# Fitting a minibinder to a glycine-rich patch and its neighbouring helices

A surface rich in glycine and alanine gives a binder few side chains to grip, so it must lie close against small apolar groups and satisfy exposed backbone with hydrogen bonds. This site posed that problem, with long, positively charged side chains along its rim. The target was a dinitrogenase iron-molybdenum cofactor biosynthesis domain-containing protein from Actinomycetes, and the binder had 64 residues, with two helices and an acidic tail.

Target sequence: MSETPNIEQETTTTFGGPVVVAVALHGDQVGGGWGRAPQVAVATIDGATIRSWEVHDVRWDVAHDEGGEGAHHARVVRFLRDNGVQVVVTGHMGPPMQNTLGKLGIRVVMGVIGDPRLAAIDAANP

Starting binder: QSYYEALLEIMFRRFLRAVETHESDEVLDKLWKAYAKMMRIVEENYGEEFYERFFGEDDDDDDD

A model of the two together, with the target as the first chain:
């Protein structure tokens, strides 16, 4: 006996699907800056559950110094869009990048220090 | 105030389009520099009470 059917009736079960969060990592910790982060974790968070945690060696610390600001911002934007990022977590971020992410509909959580996995969960559940 | 926001939006869209169409780094840098400069101007004029105290009190729309 399956009773299943209600799912369709109350399609307001959209309390929020999983949230994709990007966390700037410096030595496997959050607390440094966004624009020069050597690594970024992309996590899919569902409530208190981390469904996936993928660390990308973006090396923005190197790439930022090798080119101009526009090329760098383009690189960051492409990364975020390619990974479907909805929320960014970092210790700090400069105003130009904050404005850019805001215009892309990406929420920025700053002032974060410590455990990146906990930070990602907190950011996904404001 | 709101026209600065409209100008920023135009400049951002131009930068984003250049990103999407894979324009050269030189083009991306030029567009980004213009956008970032305008953001700084807006922040200085509307993000700090210091501006109103020292540069003018153009307070206003009432006055100006």
């Amino acid at each position: 006996m399956s009773e299943t059917p209600n799912i369709e009736q109350e399609t307001t079960t959209t309390f929020g699907g999983p949230v994709v969060v990007a966390v700037a990592l410096h030595g496997d910790q959050v607390g440094g800056g966004w624009g020069r982060a050597p690594q970024v974790a992309v996590a899919t968070i569902d409530g208190a559950t981390i469904r996936s945690w993928e660390v990308h060696d973006v090396r923005w610390d190197v790439a930022h110094d090798e080119g101009g600001e526009g090329a760098h911002h383009a690189r960051v934007v492409r990364f975020l869009r390619d990974n479907g990022v909805q929320v960014v977590v970092t210790g700090h971020m400069g105003p130009p990048m904050q404005n850019t992410l805001g215009k892309l509909g990406i929420r920025v959580v700053m002032g974060v220090i410590g455990d990146p996995r906990l930070a990602a969960i907190d950011a996904a559940n404001p | 105030q709101s026209y600065y926001e409209a100008l920023l939006e135009i400049m951002f869209r131009r930068f984003l389009r250049a990103v999407e169409t894979h324009e050269s780094d030189e083009v991306l840098d030029k567009l980004w520099k213009a956008y970032a400069k305008m953001m700084r101007i807006v922040e200085e004029n509307y993000g700090e009470e210091f501006y109103e105290r020292f540069f003018g009190e153009d307070d206003d729309d009432d006055d100006d």

Every structure and every verdict on binding here came from computation, with nothing measured. Each variant carried swaps in the binder and was compared with the parent sequence, the best design up to that point.

## 1. Positions 15, 19 and 32

Swapping F to H at position 15, V to D at position 19 and W to Y at position 32 was predicted to impair binding severely. No reliable pose emerged. In the parent sequence, F15 had rested on the target's G70, H73 and A74, V19 on A74 and R78, and W32 on E69, G70, H73 and P96. Making all three more polar probably spoiled the apolar packing, though no single swap could be blamed.

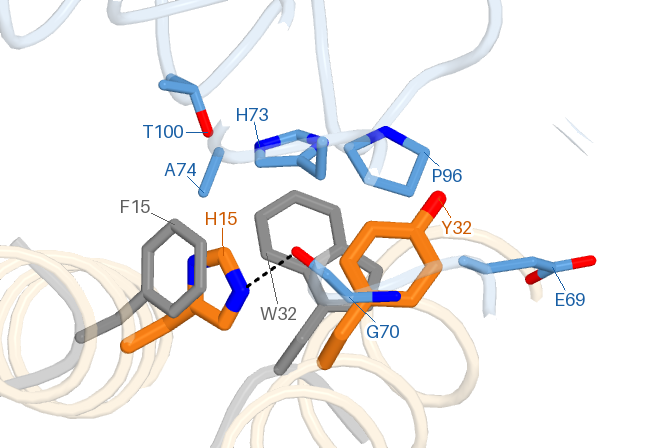
W32Y and F15H near the target's G70, H73 and P96, with old side chains gray, new ones orange and target residues blue. In every panel, a dashed line is a polar contact in that particular model; some don't hold up in repeat predictions, and the text doesn't count them.

## 2. Positions 15 and 20

With F to L at position 15 and E to K at position 20, the variant came out far behind in the prediction. It could not be placed with confidence. Leucine lacked the ring that had covered the target's G70, H73 and A74, while lysine put a positive charge where E20 had formed a salt bridge with the target's R81. Either could have been costly.

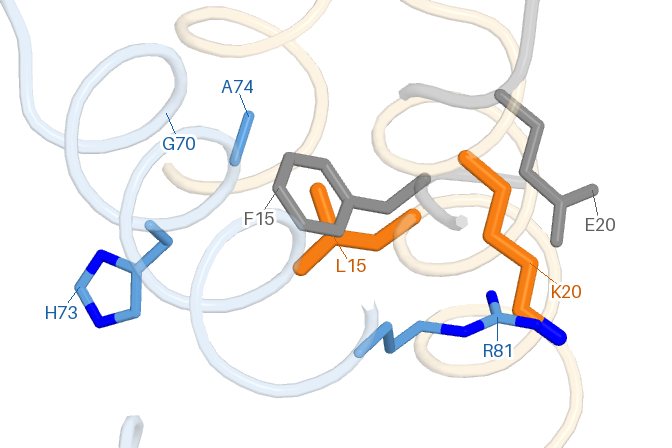
F15L and E20K laid onto the earlier pose, beside the target's G70, H73, A74 and R81.

## 3. Positions 16 and 39

L to A at position 16 and M to K at position 39 left predicted binding about the same. Alanine hardly reached the target's L104, while lysine still lay against the target's N99. The pose shifted, and the binder's W32 lost the target's P96. These lost contacts had no evident net cost, and the parent sequence stayed.

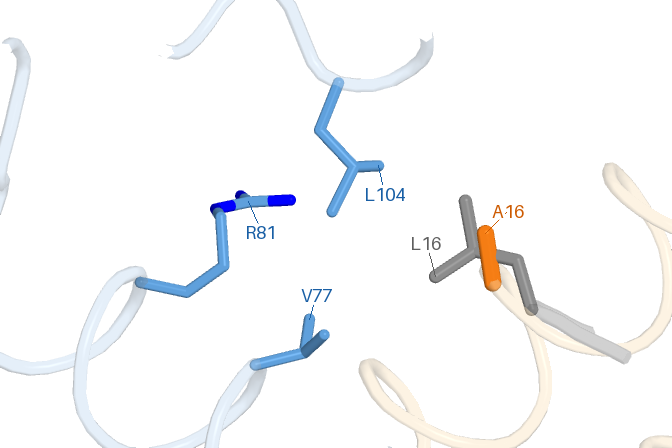
L16A with the target's V77, R81 and L104.

## 4. Positions 60 and 61

The variant with D to N at position 60 and D to Y at position 61 was predicted to bind much more tightly. Neither tail position held a steady target contact before or after, so direct contacts did not explain the gain. The pose shifted, however, and the binder's Y35 acquired a hydrogen bond to the target's T100. Removing two negative charges may have helped indirectly. Both swaps entered the parent sequence.

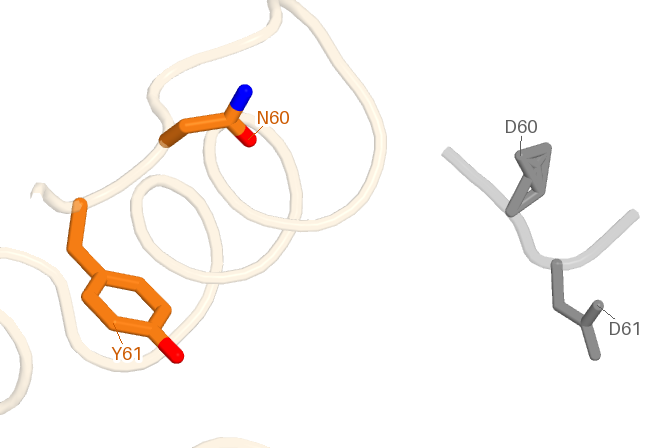
D61Y and D60N, with the old binder laid onto the new pose and no target residue close enough to draw.

## 5. Positions 15 and 35

On swapping F to M at position 15 and Y to H at position 35, the modelled interface deteriorated sharply. No trustworthy pose remained. Methionine offered no flat ring for the target's G70, H73 and A74, and the shorter histidine may have fallen short of the target's T100, the hydrogen-bond partner of Y35. Their effects could not be separated.

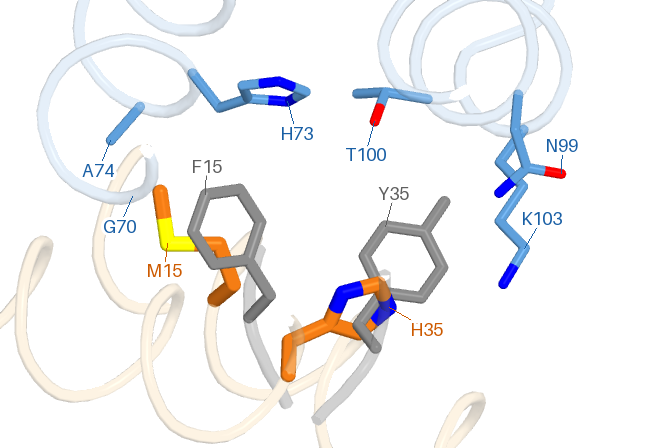
F15M and Y35H among the target's G70, H73, A74, N99, T100 and K103.

## 6. Positions 11 and 15

M to R at position 11 and F to W at position 15 were predicted to strengthen binding. Position 11 had no steady target contact either way. W15 kept the target's H73 and A74, extended to V77 and T100, and hydrogen-bonded to the backbone of G70. An indole offers both a broad face and an NH donor, making it the likelier contributor, although it was not tested alone. Elsewhere, the binder's L8 gained the target's K103, while F12 lost T100 and L28 lost G70. Both swaps were carried forward.

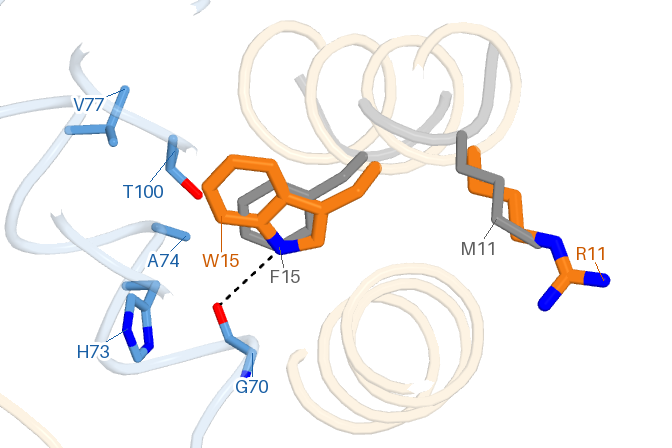
F15W and M11R, with the target's G70, H73, A74, V77 and T100.

## 7. Positions 8, 35 and 63

A large predicted weakening of binding followed L to F at position 8, Y to F at position 35 and D to E at position 63. F8 retained the target's K103 and added N99. F35, lacking the hydroxyl, lost the hydrogen bond to the target's T100, and E63 gave up aspartate's contact with the target's H64. The binder's F12 regained T100, but M39 lost N99. The missing hydroxyl was a plausible cause, though it was one of three changes.

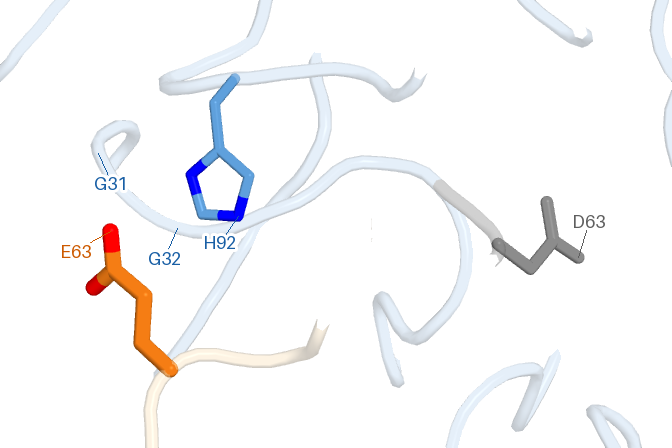
D63E near the target's G31, G32 and H92, with the old binder laid onto the new pose.

## 8. Positions 28 and 29

L to Y at position 28 with D to N at position 29 came out behind in the prediction. Both residues gained hydrogen bonds: Y28 to the target's R78, and N29 to the backbone of G67, in addition to G70 and A71. But the pose shifted. Although the binder's F12 picked up the target's T100, L8 lost K103, V19 lost its packing on R78, and Y35 lost its bond to T100. The bulkier tyrosine may have unseated the binder.

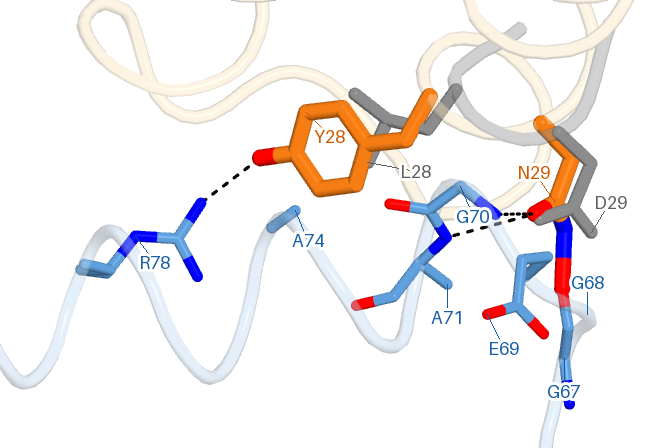
D29N and L28Y beside the target's G67 to A71, A74 and R78.

## 9. Positions 29, 32 and 36

The modelled interface improved with D to N at position 29, W to F at position 32 and A to V at position 36. N29 again added a bond to the backbone of the target's G67; unlike aspartate, its amide can donate hydrogen bonds as well as accept them. F32 kept all four of tryptophan's packing partners, and V36 reached the target's P96, where alanine had made no steady contact. The binder's F12 and Y35 gained contacts with the target's T100.

The three swaps shared the credit and joined the parent sequence. Since N29 appeared in both this variant and the previous one, suspicion for that earlier loss leaned toward Y28.

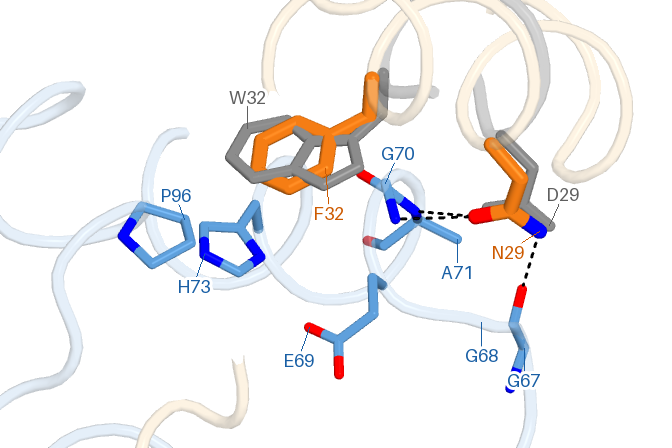
W32F and D29N with the target's G67 to A71, H73 and P96.

## 10. Positions 9, 30 and 62

Predicted binding held level after E to D at position 9, K to R at position 30 and D to M at position 62. The shorter acid kept the salt bridge to the target's K103. Position 30 had no steady contact, and position 62 lost only a faint touch on the target's G94. Nothing was carried forward.

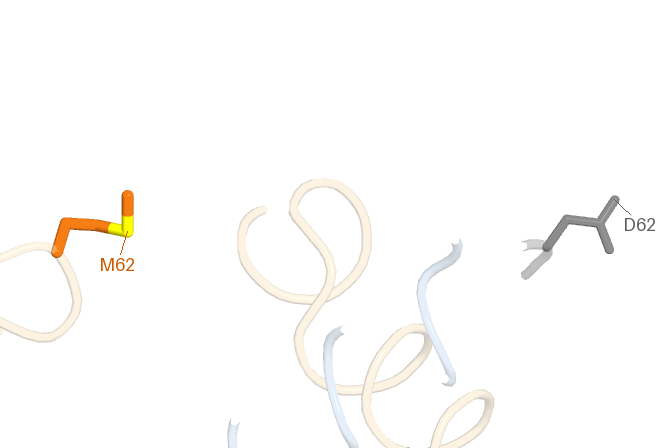
D62M, with the old binder laid onto the new pose and no target residue close enough to draw.

## 11. Positions 8 and 25

Swapping L to I at position 8 and D to E at position 25 was predicted to weaken binding. Leucine had lain against the target's K103, whereas isoleucine only grazed K103 and N99, perhaps because it branches closer to the backbone. E25 still met the target's A71. Looser packing at position 8 was the visible difference, but a cost from the longer acid could not be excluded.

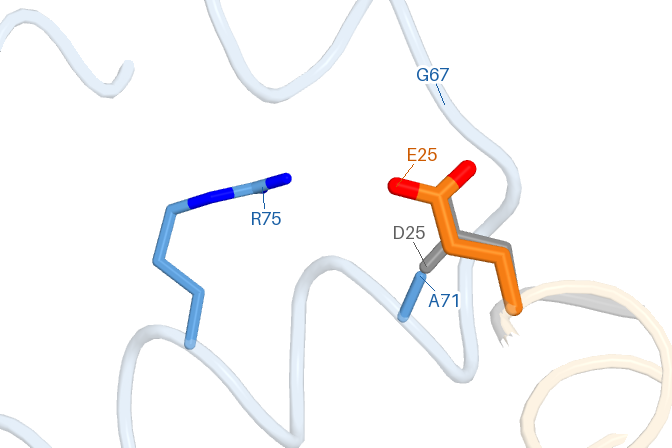
D25E near the target's G67, A71 and R75.

## 12. Positions 9 and 45

E to D at position 9, paired with N to Y at position 45, made no appreciable difference to the prediction. D9 again paired with the target's K103, and neither residue at position 45 engaged the target steadily. The parent sequence was retained.

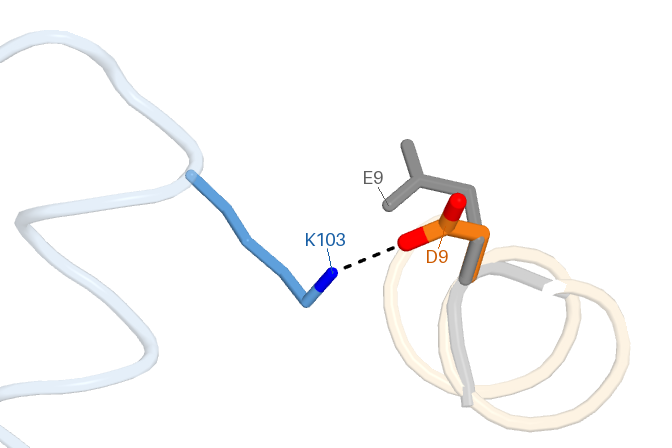
E9D beside the target's K103.

## 13. Positions 9 and 22

The variant with E to D at position 9 and H to G at position 22 drew level in the prediction and was set aside. The salt bridge to the target's K103 persisted. Glycine gave up most of histidine's contact with the target's R78, suggesting that this loop side chain contributed little.

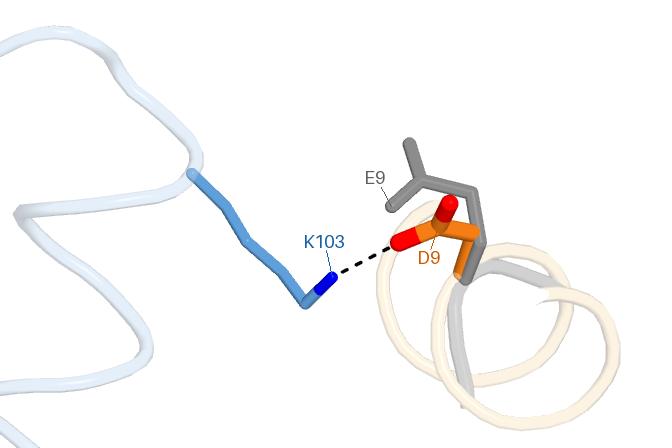
E9D with the target's K103.

## 14. Positions 3 and 55

Y to E at position 3 and F to E at position 55 left the modelled interface about as good as before. Neither position had steady target contacts as an aromatic or an acid, which fitted the lack of effect. Neither swap was kept.

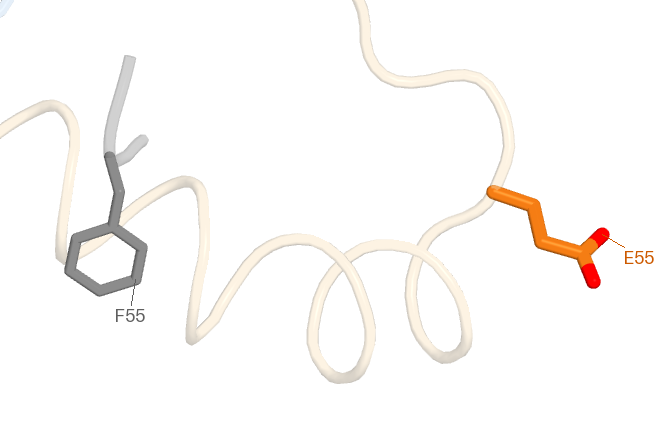
F55E, with the old binder laid onto the new pose and no target residue close enough to draw.

## 15. Positions 13 and 62

With R to M at position 13 and D to M at position 62, predicted binding was essentially unchanged. Position 13 stayed out of steady contact, and position 62 merely traded a glancing contact with the target's G94 for one with P96. The parent sequence stood.

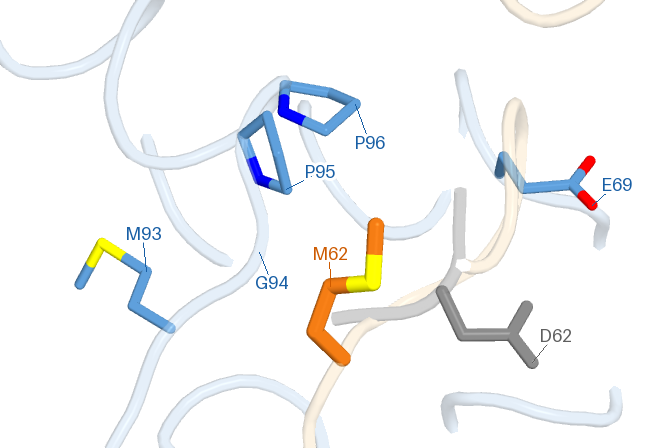
D62M near the target's E69 and M93 to P96.

## 16. Positions 28, 32 and 39

L to M at position 28, F to W at position 32 and M to I at position 39 gave a variant predicted to bind more weakly. All three kept their target partners: A71 and A74 for position 28, E69, G70, H73 and P96 for position 32, and P96 and N99 for position 39. The contacts therefore did not explain the loss, which may have reflected a subtler misfit in shape.

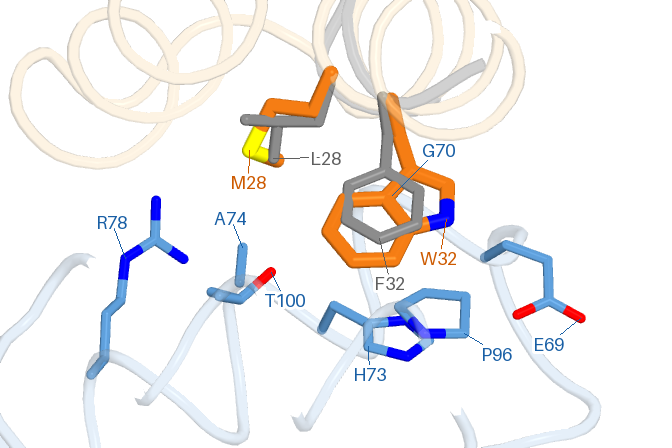
F32W and L28M against the target's E69, G70, H73, A74, R78, P96 and T100.

## 17. Positions 21 and 58

T to A at position 21 and D to F at position 58 neither improved nor impaired predicted binding. Both positions lacked steady target contacts before and after, and the parent sequence was kept.

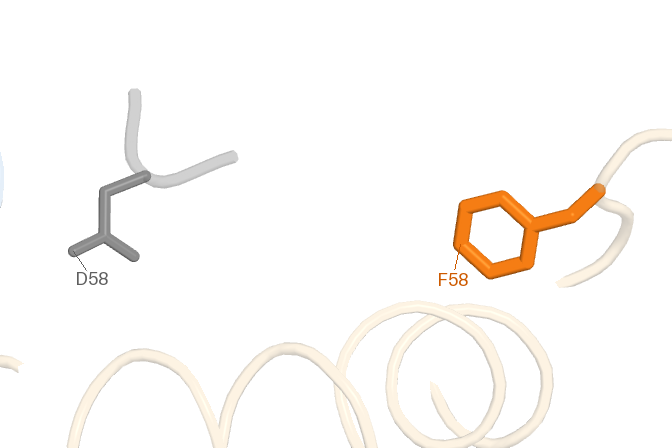
D58F, with the old binder laid onto the new pose and no target residue close enough to draw.

## What the predictions favor at this site

The best design was variant 9, which had a confidently modelled interface and was predicted to bind far more tightly than the start. It carried R11, W15, N29, F32, V36, N60 and Y61.

Final binder: QSYYEALLEIRFRRWLRAVETHESDEVLNKLFKAYVKMMRIVEENYGEEFYERFFGEDDNYDDD

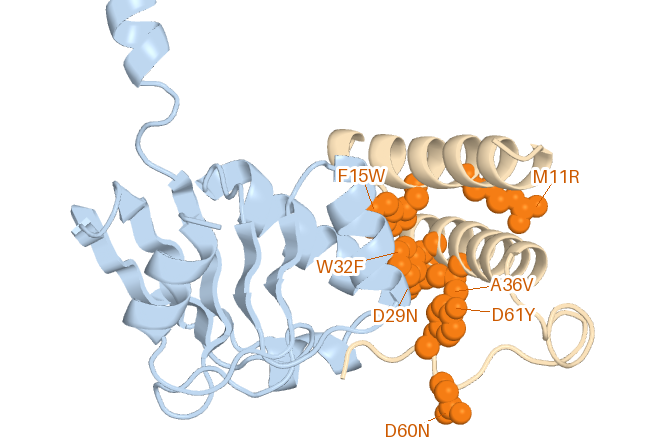
The final complex, with the target pale blue, the binder pale orange and side chains that differ from the start as orange spheres.

The predictions favored a large aromatic at binder position 15, ideally tryptophan, covering the target's H73, A74, V77 and T100 while bonding to the G70 backbone. Around it, they favored apolar packing: F12 and L16 on the target's L104, V19 and L28 on A74, F32 and V36 on P96, and L8 along K103.

The preferred polar groups were the binder's N29 amide against the backbone of the target's glycine-rich stretch and the Y35 hydroxyl toward N99 and T100. Acids at binder positions 9 and 20 met the target's K103 and R81, with either length tolerated at position 9. The tail fared better with N60 and Y61 than with two aspartates, for reasons that remained unclear.

The predictions argued against histidine, leucine or methionine at position 15, charge at 19, charge reversal at 20, and replacing L8, L28 or Y35. Each of these came with other swaps, so the warnings rested on combinations. Extra hydrogen bonds were no guarantee of a predicted gain when a shifted pose gave up contacts elsewhere.